Target, a thioesterase from Pseudomonadota: MTPFEGHDGTYSAPVTLADRKVPAEWIDYNGHMNVAYYIMAIDQALDQFLEDELGIGEAHAARVRQGPYALQSHVQFLGELLEGASFSVSVRLIDCDAKRMHVFLELHSDGSLAATCEQMLMNVDLETRRSTPYPDWAQSRMAVMLEAHSTLERPAQLGAAIGIRRKV

Starting design, a 74-residue minibinder: MDEEDIEEITFNDIDFGGYSYTITFVKEKDEDEWYLRSISIRPNPKNGDFRGYRRRLPVEEVKKLLDKLGIKYR

Predicted starting complex, target first:
Amino acid sequence: MTPFEGHDGTYSAPVTLADRKVPAEWIDYNGHMNVAYYIMAIDQALDQFLEDELGIGEAHAARVRQGPYALQSHVQFLGELLEGASFSVSVRLIDCDAKRMHVFLELHSDGSLAATCEQMLMNVDLETRRSTPYPDWAQSRMAVMLEAHSTLERPAQLGAAIGIRRKV
Amino acid sequence: MDEEDIEEITFNDIDFGGYSYTITFVKEKDEDEWYLRSISIRPNPKNGDFRGYRRRLPVEEVKKLLDKLGIKYR
Repeated sequence: MTPFEGHDGTYSAPVTLADRKVPAEWIDYNGHMNVAYYIMAIDQALDQFLEDELGIGEAHAARVRQGPYALQSHVQFLGELLEGASFSVSVRLIDCDAKRMHVFLELHSDGSLAATCEQMLMNVDLETRRSTPYPDWAQSRMAVMLEAHSTLERPAQLGAAIGIRRKV
Repeated sequence: MDEEDIEEITFNDIDFGGYSYTITFVKEKDEDEWYLRSISIRPNPKNGDFRGYRRRLPVEEVKKLLDKLGIKYR
């Protein structure tokens, strides 16, 4: 796989984004991180992952008028975070085909799993509003990533409802 | 045994803001406070052509929906 801008063409398993701290603005009156901000943190991490690791994020969408859109999501809340807690989000590719990515994200704080998000993404042409295959270069990057991530144990939180179905 | 100590409320297939939600709250028996266990978000079943596609998860709509359900939760 040929390197691309700012990237050596290989993937950690999983891809882990840089640590962040829970800001005061995310804290509910009860002293804990509000549920909606778990979702925001996960969504922000996914945007960064798409941009930096695959090149199919916001810049790509602006340039070529297509990109991955959330089709189905399942979020689980497993632990509470307090103001100033450090957390990180990891992303792994579970499966993909020409048009779809099945991803799984984990939010960790202090060595504990605090939330998960399972998501199906579909590449959408913004002009026609229809699904379309990812560019060949993006599909190649996804194949490399899928191989690297195939070494990971299946997460316990991964359900059966989201997935790419194929005829045998 | 532990399942007998837990109550669960699930709101299935709530249409809100162009999406359908399934939201599950749990509470320990004899406690007054619920906690949010999970949220599923999917396209509205009546809209199969990806109308209303969203790149980002609908955080503000989720906040509004949770407020409207009237469940006190931590």

The site ran along an exposed strand edge of the target, roughly Y69 to F77, with a helical surface (V35 to D47) on one side and a loop carrying R129 and R130 nearby. In the starting model, the binder's third strand paired with that edge through backbone hydrogen bonds from R37, I39 and I41 to target F77, V75 and S73. A long binder loop lay over target Y69 and L71, and the binder's helix rested on target A36, I39 and M40.

Every structure here was predicted and every binding outcome inferred from those models, with nothing measured. Each mutant was compared with the parent sequence, meaning the best design up to that point. Mutations always refer to the binder.

L36V and Y73K came together, and L36→V + Y73→K gave a predicted gain. On the third strand, valine kept the leucine's packing against target V35 and F77. In a loop near the C-terminus, position 73 traded a glancing contact with target V35 for one with N30. Valine's preference for strands may have helped, but the contacts changed too little to explain the result, and neither mutation was tested alone. The pair became part of the parent sequence.

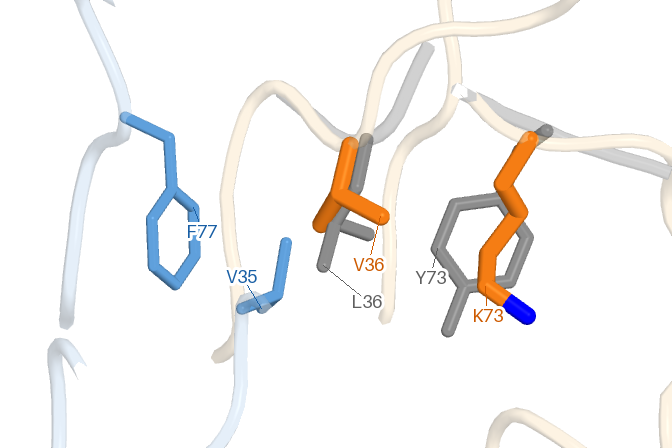
L36→V + Y73→K with target V35 and F77, old side chains in gray, new ones in orange and target residues in blue. Throughout, dashed lines are the polar contacts of just the one model drawn; the description keeps to bonds found in a majority of the models.

R51→P made a poorer predicted binder. This loop arginine had sat close to the like charge of target R129, and the proline made no lasting target contact. Removing a repulsion would normally help, so the cost may have come from proline restricting the loop's backbone.

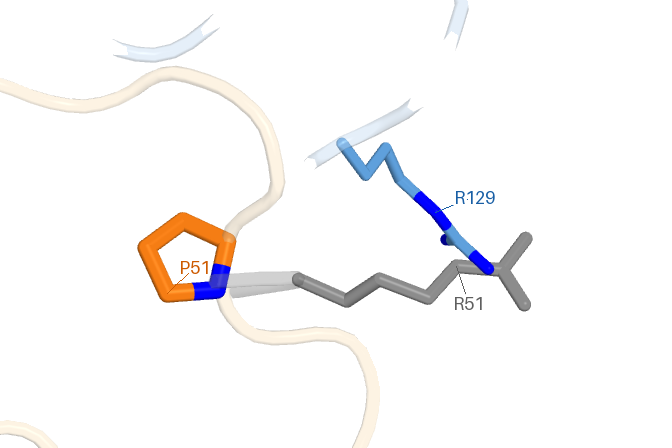
R51→P beside target R129.

With L66→I, predicted binding was essentially unchanged. The leucine, in the binder's helix, had packed against target V35, whereas isoleucine only grazed it. Loosening that contact seemed to matter little, and the parent sequence kept L66.

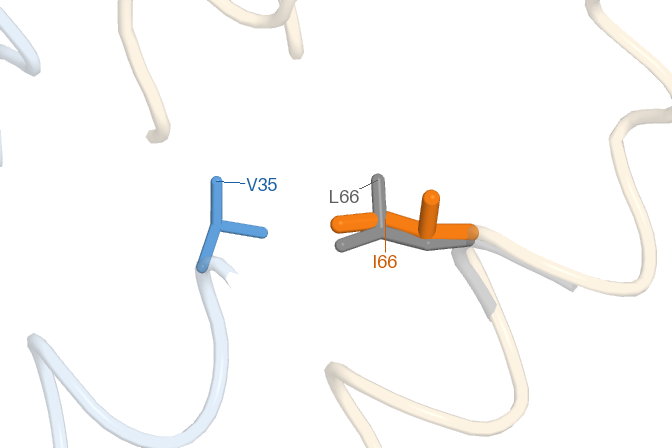
L66→I beside target V35.

P43→L produced a predicted gain. The proline, in the loop just past the third strand, had packed only on target L71. Leucine reached target Y69 and A70 as well and formed a backbone hydrogen bond with L71. Proline has no amide hydrogen to donate, so replacing it plausibly let the strand pairing run further while adding hydrophobic cover. Binder F50 also gained a backbone hydrogen bond with target R129. L43 was carried forward.

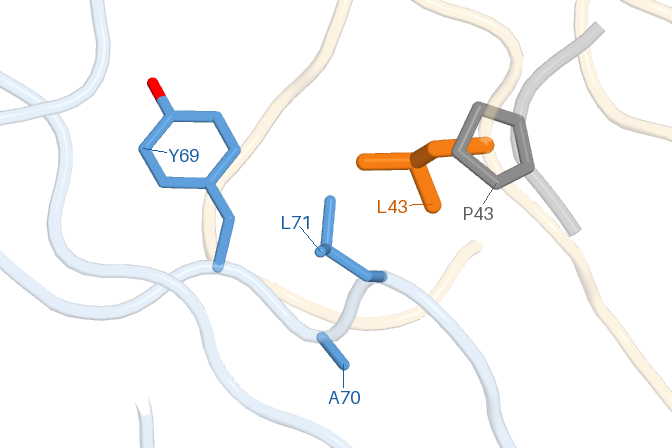
P43→L with target Y69, A70 and L71.

Y35→R + R51→P left the prediction about level. Position 35, on the third strand, had no stable target contact as either residue. R51 had only brushed target R129, while the proline now packed on target Y69 and hydrogen bonded to it through the backbone. Binder D49 picked up a salt bridge with target R130, and K63 a hydrogen bond to target Y37. Why the proline's earlier cost disappeared was unclear, since both the parent sequence and position 35 differed. Neither mutation was kept.

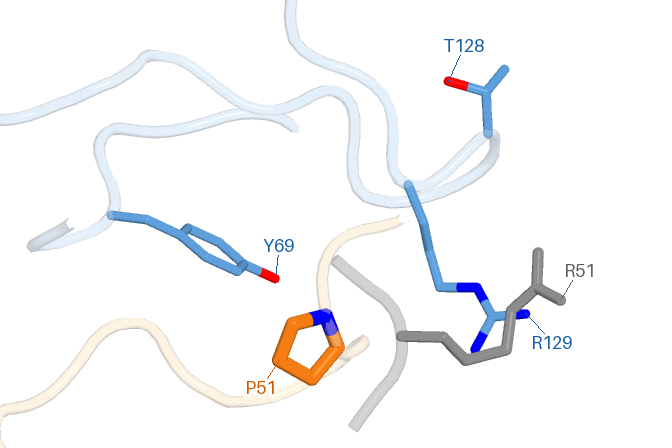
R51→P with target Y69, T128 and R129.

A large predicted loss followed S38→L + I41→M. Both positions lay on the pairing strand, where S38 had packed on target Q76 and I41 had shared a backbone hydrogen bond with target S73. Neither replacement held a contact, and the binder shifted on the target. Its Y53 reached target L126, but F50 lost its hold on target L71, V124 and R129. The strand pairing appeared to have been disturbed, though the blame could not be divided between the mutations.

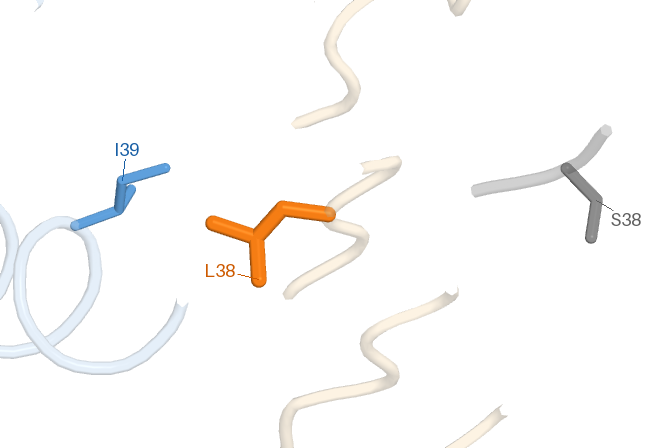
S38→L near target I39, with the old binder overlaid on the new pose.

D49→E was a poorer predicted binder than the parent sequence. The loop aspartate had lightly touched target R129 and R130, and glutamate did the same while also brushing T128. The surroundings rearranged: binder R54 came onto target Y69 and L126, and F50 gained a hydrogen bond to R129 but stopped packing on it. Binder R55 left target Y69, and R74 lost its hydrogen bond to target N30. With the charge unchanged, the extra length may have unsettled the loop.

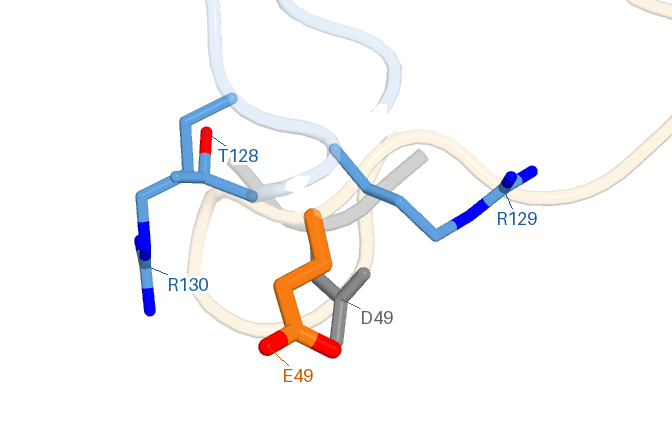
D49→E with target T128, R129 and R130.

F50→R led to a predicted loss. From its place in the loop, the phenylalanine had packed on target Y69, L71, M122, V124 and R129, besides pairing with the R129 backbone. Arginine kept only a hydrogen bond to R129, and binder L43 came off target Y69. New hydrogen bonds from binder G52 and K63 did not compensate. A charged, flexible side chain was probably a poor match for this largely hydrophobic patch.

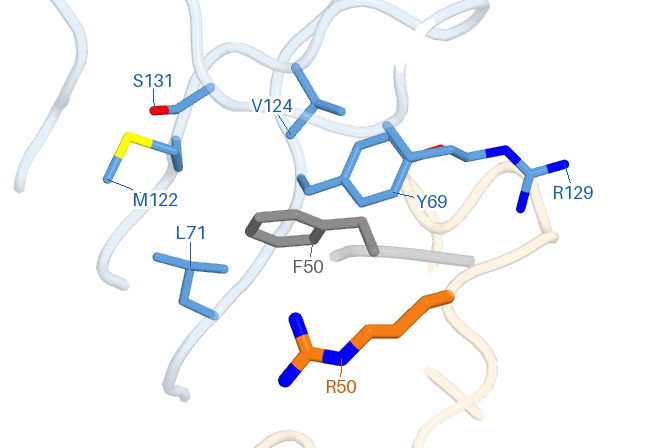
F50→R with target Y69, L71, M122, V124, R129 and S131.

For S38→W, predicted binding fell sharply. Serine had fitted against target Q76 within the paired strand, but with tryptophan the binder could not be placed reliably at all. Together with the earlier mutant containing L38, this suggested that there was little room for bulk where the strands met.

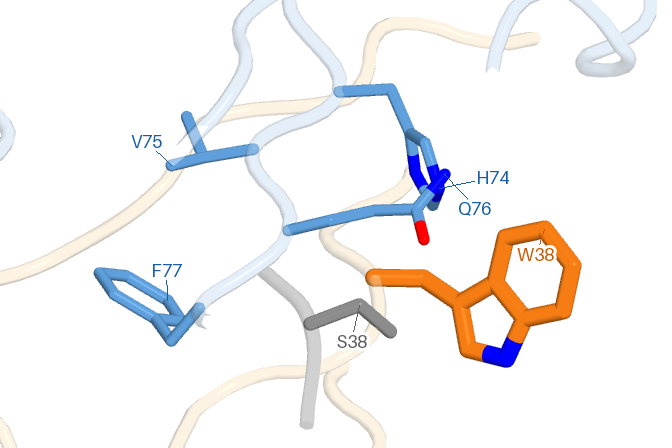
S38→W overlaid on the earlier design's pose, with target H74, V75, Q76 and F77.

F50→W + Y53→L came out as a predicted loss. Tryptophan packed only on target R129, giving up the rest of the phenylalanine's patch and its backbone hydrogen bond. Further along the loop, leucine stayed on target Y69 as the tyrosine had, while binder L43 lost that contact. The larger ring may not have fitted, although it was not tested alone.

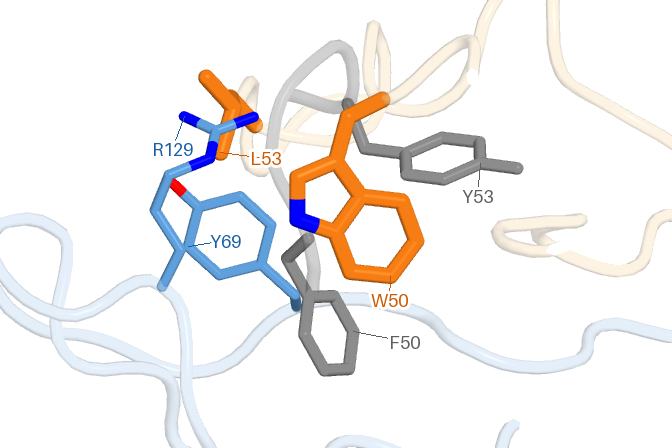
F50→W + Y53→L with target Y69 and R129, the old binder overlaid on the new pose.

F50→L also gave a poorer predicted binder. Leucine packed on target Y69 and made a backbone hydrogen bond to it, but no longer engaged L71, M122, V124 or R129. Binder L43 and R55 both left target Y69, while R42, G52 and Y53 found new contacts. Hydrophobicity alone was apparently not enough, and the size and flat shape of the phenyl ring seemed to matter.

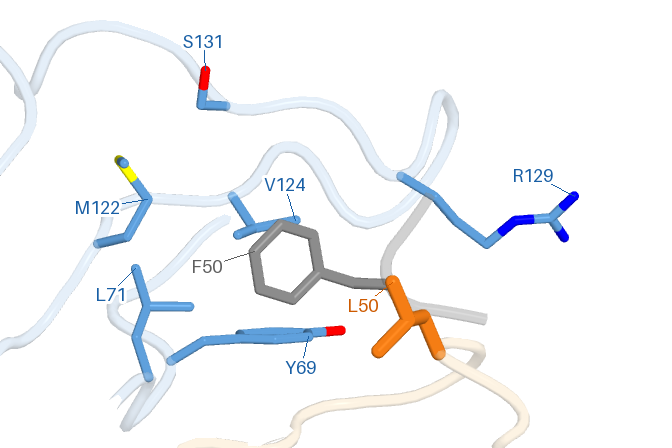
F50→L with target Y69, L71, M122, V124, R129 and S131.

S40→H made no real difference to predicted binding. On the pairing strand, serine had hydrogen bonded to target H74. Histidine bonded to target Q72 instead and packed on both Q72 and H74, while binder R74 lost its hydrogen bond to target N30. The position evidently had space for a larger polar residue, but the parent sequence retained serine.

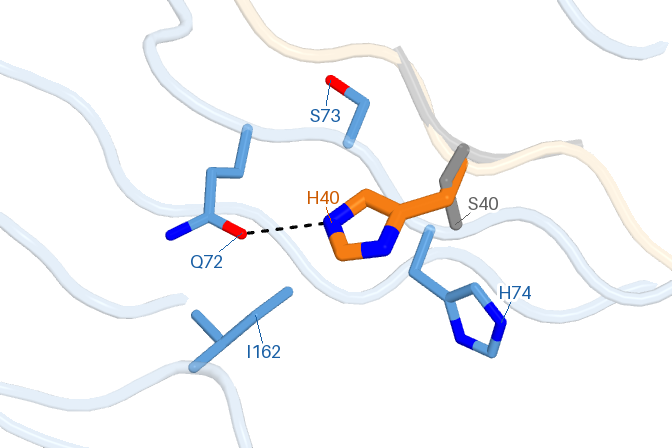
S40→H with target Q72, S73, H74 and I162.

The prediction held about steady for V59→Y + K63→V, both in the binder's helix. Valine 59 had packed on target A36, I39 and M40, and tyrosine kept the latter two while exchanging A36 for D43. K63 had lain against target A36 and Y37, whereas the shorter valine just skimmed N34 and A36. Either this face was tolerant or the two effects cancelled, and the pair was not adopted.

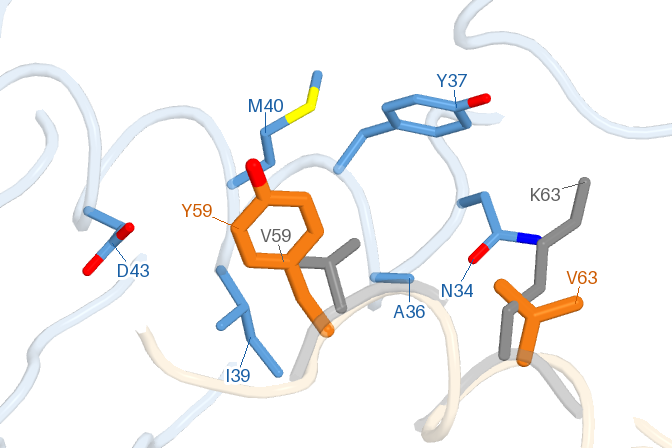
V59→Y + K63→V with target N34, A36, Y37, I39, M40 and D43.

I39→R + K63→M was a far poorer predicted binder. Binder I39 had paired with the backbone of target V75 and packed on F77, while K63 had rested on target A36 and Y37. The mutant had no trustworthy pose. Placing a charge in the hydrophobic contact beside the paired strands was the likelier cause, given that position 63 had changed with little effect in the previous mutant, but neither mutation was isolated.

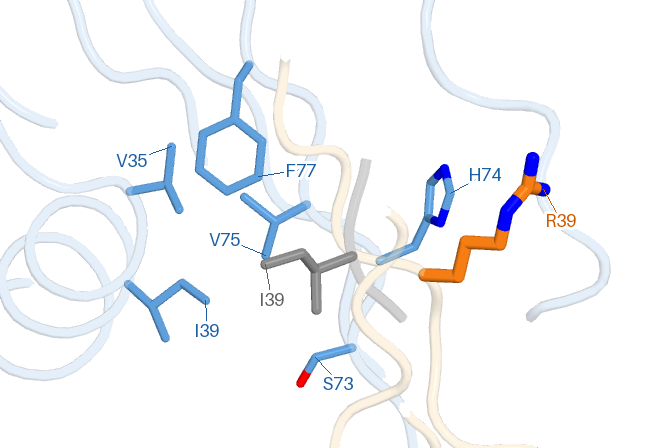
I39→R overlaid on the earlier design's pose, with target V35, I39, S73, H74, V75 and F77.

D49→Y + R51→W brought a large predicted loss. Both original loop residues had only skirted target R129, with D49 also near R130. Tyrosine remained marginal, while tryptophan packed on R129 and binder R42 reached target Q72. However, F50 lost its backbone hydrogen bond with target R129, and L43 lost its packing on target Y69. Bulky rings on both sides of F50 may have distorted the loop that positioned it.

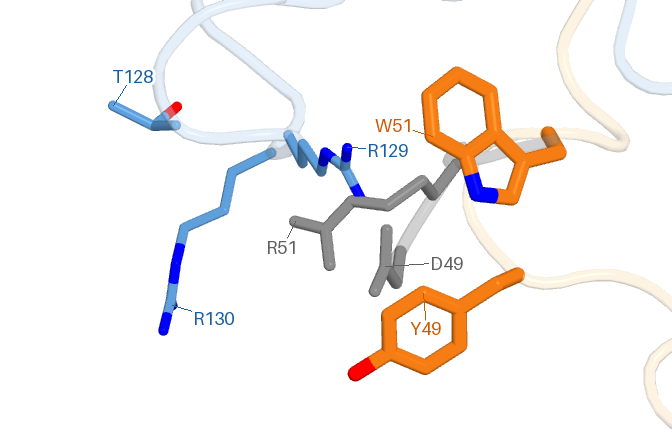
D49→Y + R51→W with target T128, R129 and R130.

Predicted binding dropped with F50→L + Y53→F. Leucine packed on target Y69 and V124 but missed L71, M122 and R129. F53 only grazed target Y69, where the tyrosine had packed, and binder L43 again lost that contact. Since F50→L had been a predicted loss by itself, it could account for the result, and F53 offered no rescue.

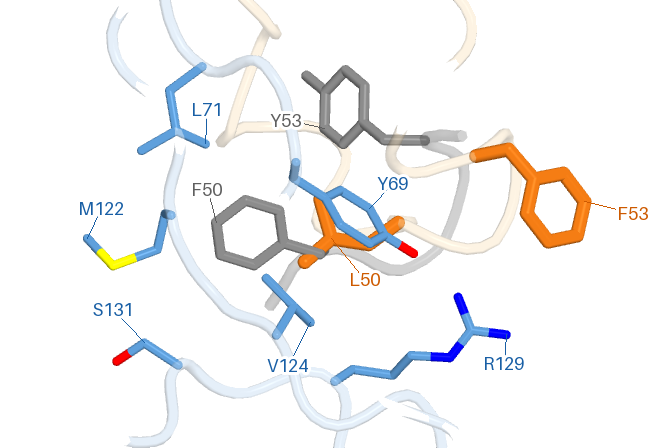
F50→L + Y53→F with target Y69, L71, M122, V124, R129 and S131.

Y53→D was roughly neutral for predicted binding. Aspartate gave up the tyrosine's packing on target Y69 and found no regular partner. Binder R54 moved onto Y69, G48 made a backbone hydrogen bond to target R130, and D49 formed a salt bridge with target R129. These adjustments may have covered for the missing ring. The parent sequence kept Y53.

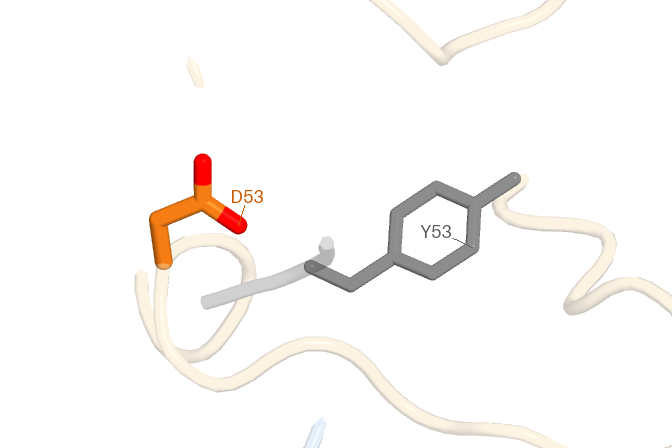
Y53→D with the old binder overlaid on the new pose and no target residue close enough to be drawn.

The best design overall carried L36→V + P43→L + Y73→K. It was a far better predicted binder than the start, and its interface was modelled with confidence.

Final sequence: MDEEDIEEITFNDIDFGGYSYTITFVKEKDEDEWYVRSISIRLNPKNGDFRGYRRRLPVEEVKKLLDKLGIKKR

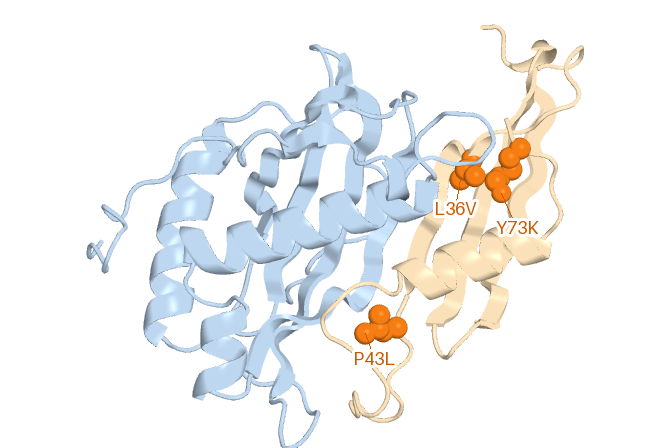
The whole final complex, with the target in pale blue, the binder in pale orange and side chains that differ from the start as orange spheres.

The predictions favored a binder that paired with the target's strand edge at F77, V75 and S73 through binder positions 37, 39 and 41, and continued to target L71 with leucine rather than proline at 43. Along that strand they favored a small residue at binder 38 and hydrophobic side chains at 36 and 39 against target F77, with serine or histidine acceptable at 40. The other main anchor was binder F50 on target Y69, L71, M122, V124 and R129, where phenylalanine outperformed every replacement tried.

Binder R56 and R74 supplied salt bridges to target D43 and E80, though neither was varied. Binder 53 and the helix positions 59, 63 and 66 looked more forgiving. The changes to avoid, on these predictions, were bulk at 38, probably charge at 39, and loop substitutions that loosened F50 or pulled L43 off target Y69, even when they added contacts elsewhere.